Side-chain preferences of a minibinder against a Streptomyces winged helix-turn-helix regulator

A lone tryptophan marks the binding site on the target, a winged helix-turn-helix transcriptional regulator from Streptomyces. It lies on a largely helical surface rich in leucine and isoleucine, bordered by strands and several arginines.

The target sequence is MTPKVLTSTLRALEREGLLTRSMYPTVPPRVEYRLTGLGREVGGLLQSITDWSQANITAIQSARRDFDERTARLAEDAVEPARPTEERFTRPG

The starting design, a 71-residue minibinder, is DDPAVIEVLRNMSKKEREAMRRKRLYLYLFADILARGNPEERKEYRKILNDLYAYQIAIYIVEKLEKKKEQ

Co-folded model of the target and the binder:
């Protein structure tokens, strides 16, 4: 993330009411940011998404692997379902 | 814009940057699930999730600045 992207993101969050931005007339001027209650709730939702993924990534990867292996095996069997007993291994190899 | 905000971004530790990078990867897990193996949908969902990732960083930085003021 670049400073320009960060600045535009902060302005978007301010526009949506997720944070407040206050300027103090000091020399140099000082800007203060605070999260609103709504901003803290959005932060919690985003954290919940990442927490769920972290807790479950291994299970999801295992389920994908098992599905892909099972599907590939069924596709191989489907290529030979019309052969009742004959062996067709004359593969060049 | 605000030098204090930019300074927090620039001074994030290696551990903090790695934690944020890991959160991005976890958001991409969601993109893969939502896309159901379709590459075009994955690209579209990744664009949305990059915006959510930018929000996570911005919120983190603001929380860090709030804690500094309370010392």

All structures and binding effects described here come from computation, and none has been measured. Each mutant is made from, and compared with, the best design so far, called the template.

The mutant with D2N, L9E, K23R and A58I is predicted to bind far less avidly than the template and is discarded. It yields no reliable model of the complex, so only the old contacts offer clues. Binder L9, in helix 1, rests on target P3 and L6, while binder A58, in helix 3, fits against target T9 and L10. A charge at the first site or extra bulk at the second could spoil the fit.

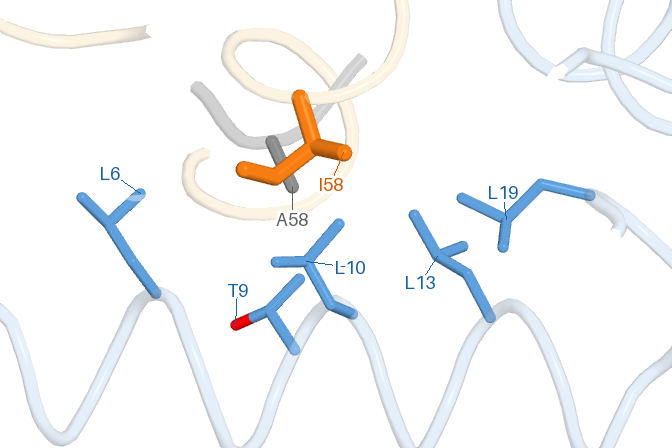
Binder A58I near target L6, T9 and L10, with the old side chain gray, the new one orange and target residues blue. Each close-up shows one of several predicted models, with close polar atoms joined by dashes; a bond that most other predictions lack is treated as absent in the text.

The computed verdict on Q56R with E66D is reduced binding, and the template stands. In helix 3, binder E66 lies against target R34, hydrogen-bonds to the L35 backbone and forms a salt bridge with R40. Aspartate, one methylene shorter, loses these interactions. Binder R56 trades packing on target L46 for a hydrogen bond to Q47, apparently without compensating.

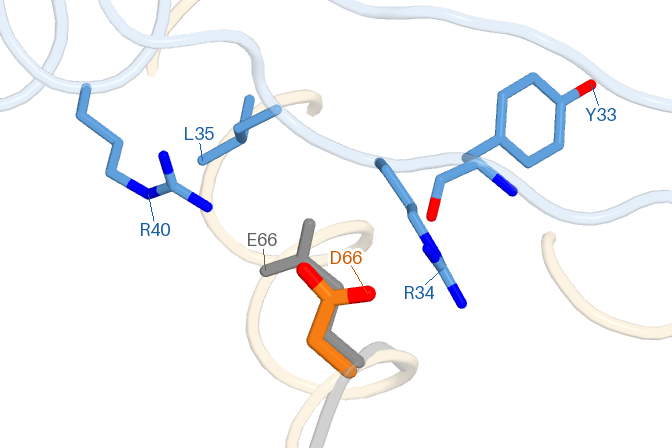
Binder E66D beside target Y33, R34, L35 and R40.

Following L9I, R10Y and Y55H, the modelled complex shows greatly impaired binding, so none is kept. Binder H55 meets target T9 and L13 as the tyrosine does, but its smaller, polar ring may suit the leucine poorly. The binder's N-terminal region also loosens, as residues 6 and 9 lose target P3 and D2 loses target Y33. Binder position 10 has no stable contact in either form.

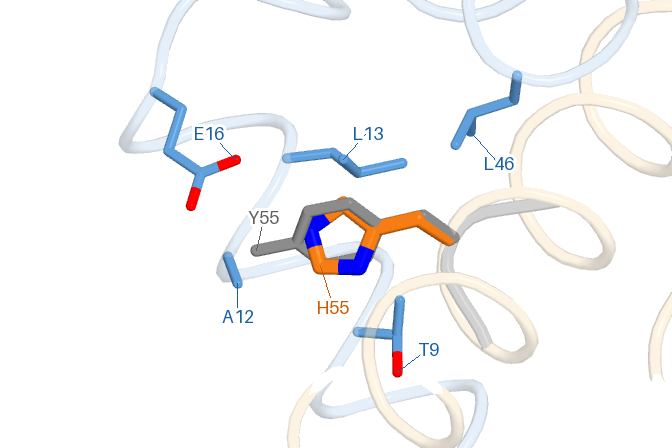
Binder Y55H among target T9, L13 and L46.

Once I61V, E63A and E66K are introduced, the predicted interaction weakens, and the template is retained. Binder V61 still touches target L6, but binder A63 no longer reaches target L35. The new lysine loses all the glutamate's contacts and puts a positive charge near target R34 and R40, a plausible liability.

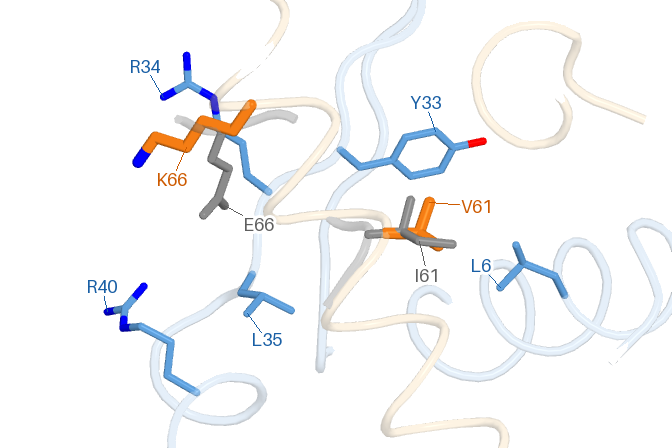
Binder E66K and I61V with target L6, R34, L35 and R40.

The calculations indicate that I59M with E63S disfavors complex formation, and both are dropped. Binder M59 keeps target L35 and exchanges G43 for L13 and V42, whereas binder S63 makes no lasting contact. The salt bridge from binder E66 to target R40 also disappears, so losses along helix 3 may outweigh the methionine's new packing.

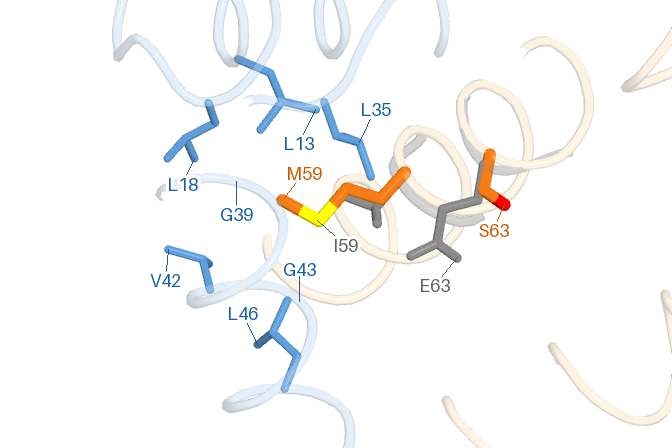
Binder I59M and E63S with target L13, L35, V42 and G43.

The mutant with K23N, Y26V, I33L and A54V is expected to bind far less avidly than the template and is set aside. Along binder helix 2, N23 loses the hydrogen bond to target Q47, V26 loses target T50 and the backbone hydrogen bond to S53, and L33 leaves target W52. Binder helix 1 also sheds contacts with target P3 and L6. New packing of binder V54 on target M1 and T9 seems insufficient against such widespread losses.

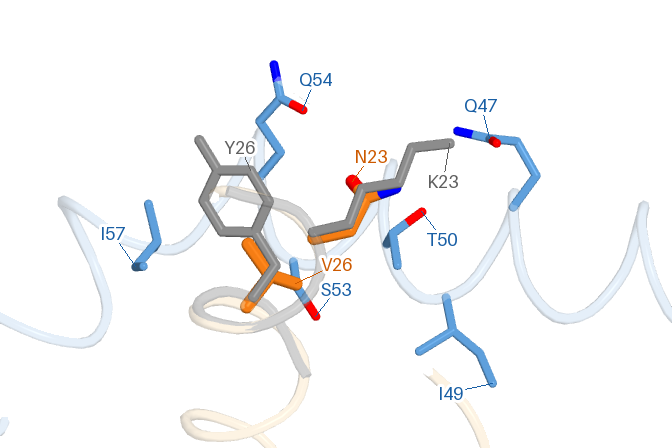
Binder Y26V and K23N facing target Q47, T50, S53 and Q54.

The predicted verdict on R10P, D32E, I61Q and V62A is sharply reduced binding, leaving the template in place. No dependable pose emerges. Proline may disrupt binder helix 1, glutamine brings a polar group to target L6, and alanine probably underfills the space binder V62 occupies against target Y33, R34 and L35.

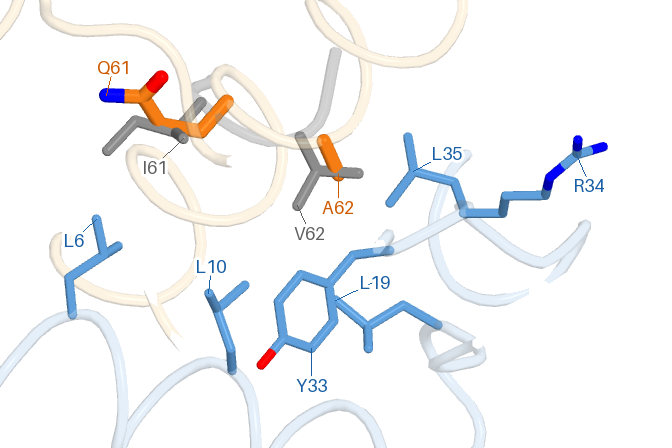
Binder V62A and I61Q near target L6, Y33, R34 and L35.

Following L29F and Y55I, the modelled complex shows improved binding, and this mutant becomes the template. In helix 2, binder F29 presents a larger hydrophobic face to the same target residues, S53, I57 and I60. Binder I55 keeps target L13 and exchanges T9 for L46, placing an aliphatic side chain against two leucines. Either mutation could account for the gain.

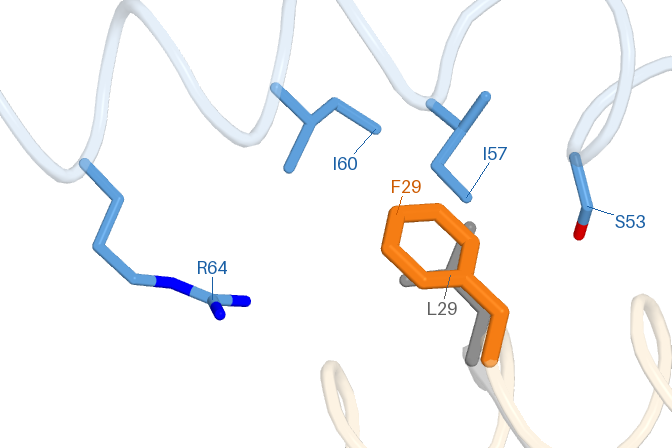
Binder L29F against target S53, I57, I60 and R64.

Once L9Y, A54E and E70D are introduced, the predicted interaction strengthens, and all three are carried forward. Binder Y9 retains target L6 while packing against M1 and hydrogen-bonding to its backbone. Binder E54 settles against target M1 and V5, which alanine only grazes, and binder D70 gains a salt bridge to target R34. Each adds contacts, so the credit cannot be divided.

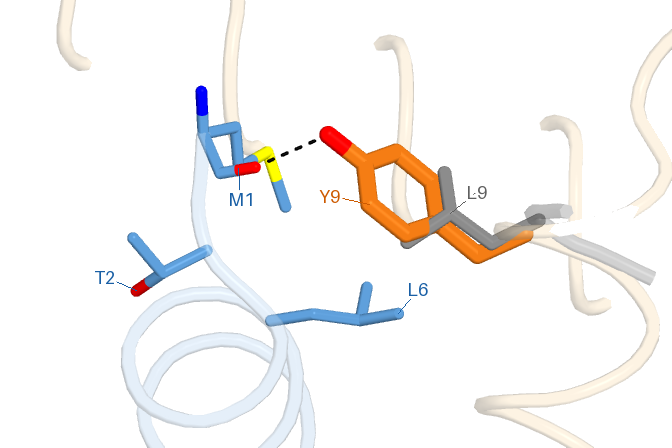
Binder L9Y beside target M1, T2 and L6.

The calculations find K23S, Y26T, F30I and I57F together roughly neutral toward complex formation, and the template stays. Binder helix 2 loses its hydrogen bonds to target Q47 and S53 and its packing on I49 and W52, with binder I30 moving to target S53. Binder F57 stays on target M1. Gains elsewhere, including a hydrogen bond from binder Q56 to target T50, may offset the losses.

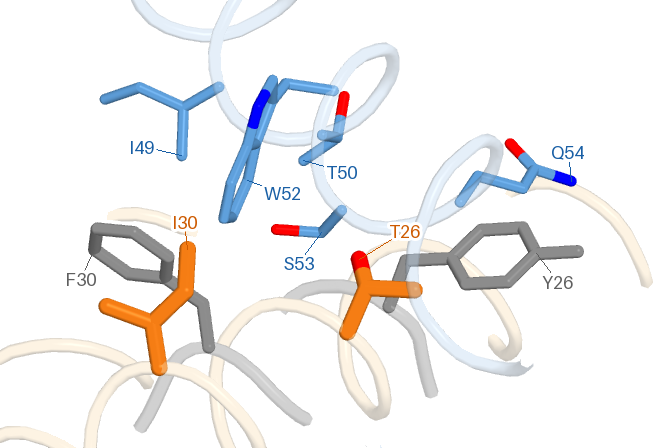
Binder Y26T and F30I with target I49, T50, W52, S53 and Q54.

The mutant with Y9F, E54A, I55Y and D70E is predicted to bind less avidly than the template and is not kept. Lacking the hydroxyl, binder F9 still packs on target M1 but loses the hydrogen bond. The other mutations are reversions that give up packing on target V5 and L46 and the salt bridge to R34, so the hydroxyl's own worth remains uncertain.

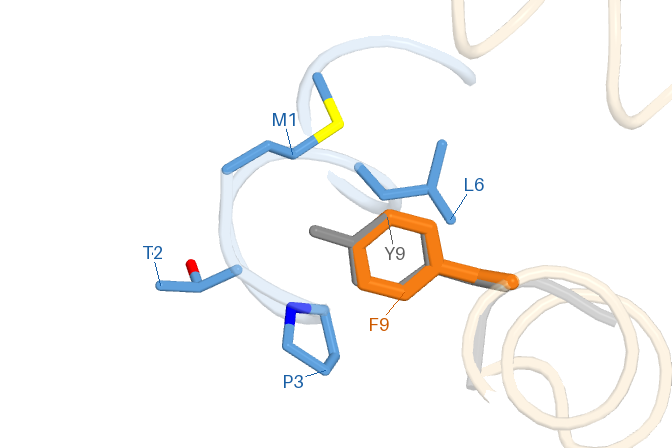
Binder Y9F near target M1, P3 and L6.

The computed verdict on D1S with Q56D is greatly reduced binding, and both are rejected. The complex cannot be modelled with confidence. In the template, binder D1 only brushes target T7, whereas binder Q56 lies on target L46. A short, charged side chain against that leucine is the likelier cause, although it is not tested alone.

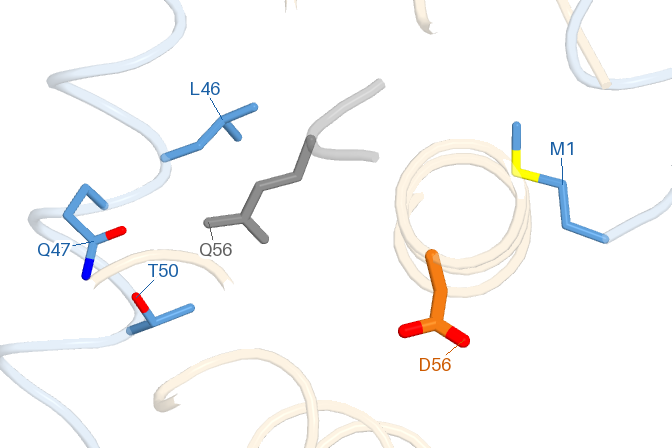
Binder Q56D, superimposed on the template's pose, with target M1, L46, Q47 and T50.

Following K23Y, E63Q, K69L and D70E, the modelled complex shows essentially unchanged binding, so the template remains. Binder Y23 hydrogen-bonds to the backbone of target L46 in place of Q47, and binder Q63 keeps target L35. Binder L69 removes a positive charge near target R30, which may balance the loss of the salt bridge between binder residue 70 and target R34.

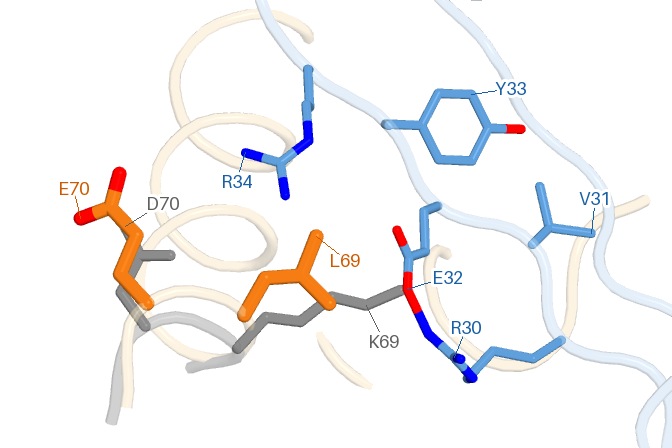
Binder K69L and D70E beside target R30, E32 and R34.

Once A19M, E41K, I59L and K69A are introduced, the predicted interaction strengthens, giving a new template. Binder residue 59 shifts from target L35 to L13, and binder A69 relieves the like-charge approach to target R30 while giving up most contact with E32. These seem the likeliest contributors, since binder positions 19 and 41 make no persistent contact before or after.

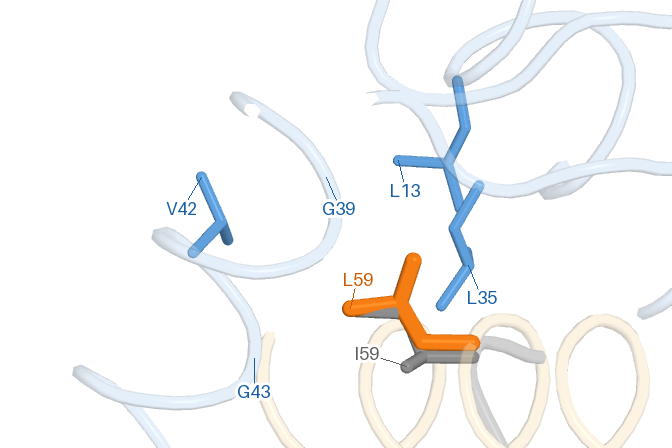
Binder I59L among target L13, L35, V42 and G43.

The calculations indicate that F30L with L65W disfavors complex formation, and neither is adopted. Binder W65 gains packing on target V31, E32 and Y33, but binder L30 only skims target I49 and W52, and binder V5 and I61 lose target L6. Because the earlier mutant containing F30I is tolerated, losing the aromatic ring may not be the whole explanation.

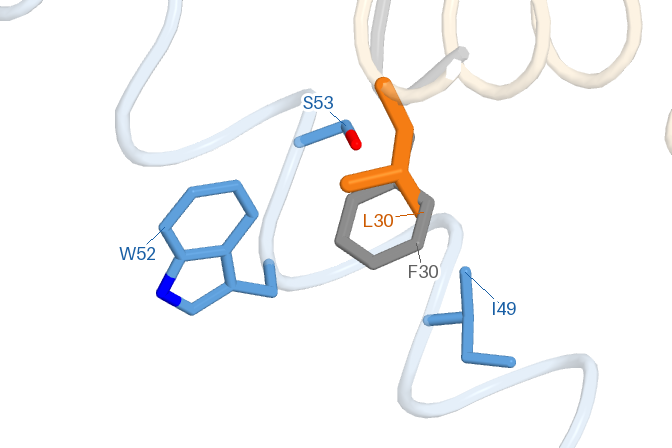
Binder F30L facing target I49, W52 and S53.

The mutant with I55T and E66D is expected to bind less avidly than the template and is discarded. Binder T55 still touches target L13 and L46, but brings a hydroxyl to this nonpolar patch. Binder D66 forms a salt bridge with target R34 while losing R40 and the L35 backbone, again suggesting that reach matters as well as charge.

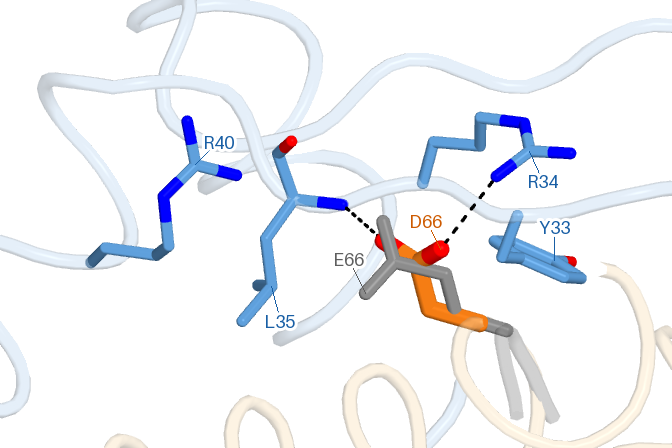
Binder E66D with target Y33, R34, L35 and R40.

The best design overall carries L9Y, A19M, L29F, E41K, A54E, Y55I, I59L, K69A and E70D, and is predicted to bind far better than the starting design.

Its sequence is DDPAVIEVYRNMSKKEREMMRRKRLYLYFFADILARGNPEKRKEYRKILNDLYEIQIALYIVEKLEKKADQ

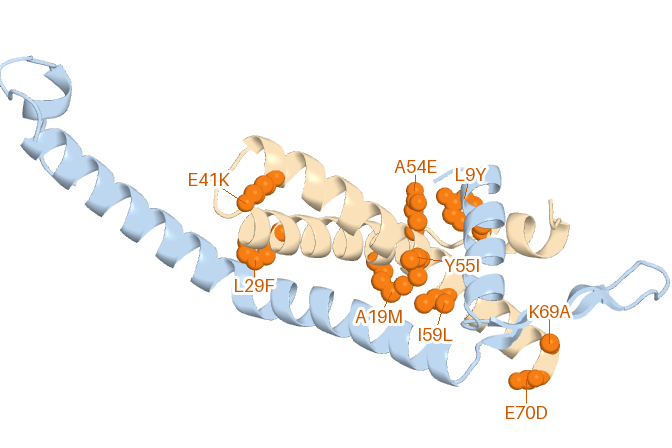
The final complex, with the target pale blue, the binder pale orange and side chains that differ from the start as orange spheres.

The predictions favor a hydrophobic interface edged with well-placed polar groups, although every preference is inferred from grouped mutations. On binder helix 3, they favor aliphatic I55 and L59 over the patch formed by target L13 and L46, a small A58 against target T9 and L10, and V62 against the strand bearing target Y33. On binder helix 2, F29 covers target I57 and I60, and F30 and I33 meet target W52, though this helix tolerates some substitution. Binder Y9 offers both packing and a hydrogen bond to target M1.

Near target R30, R34 and R40, the predictions favor glutamate at binder position 66, aspartate at 70 and no positive charge at 69. They argue against shortening binder E66 or reversing its charge, and against small polar residues at 55, acidic residues at 9 or 56, added bulk at 58 and proline within helix 1.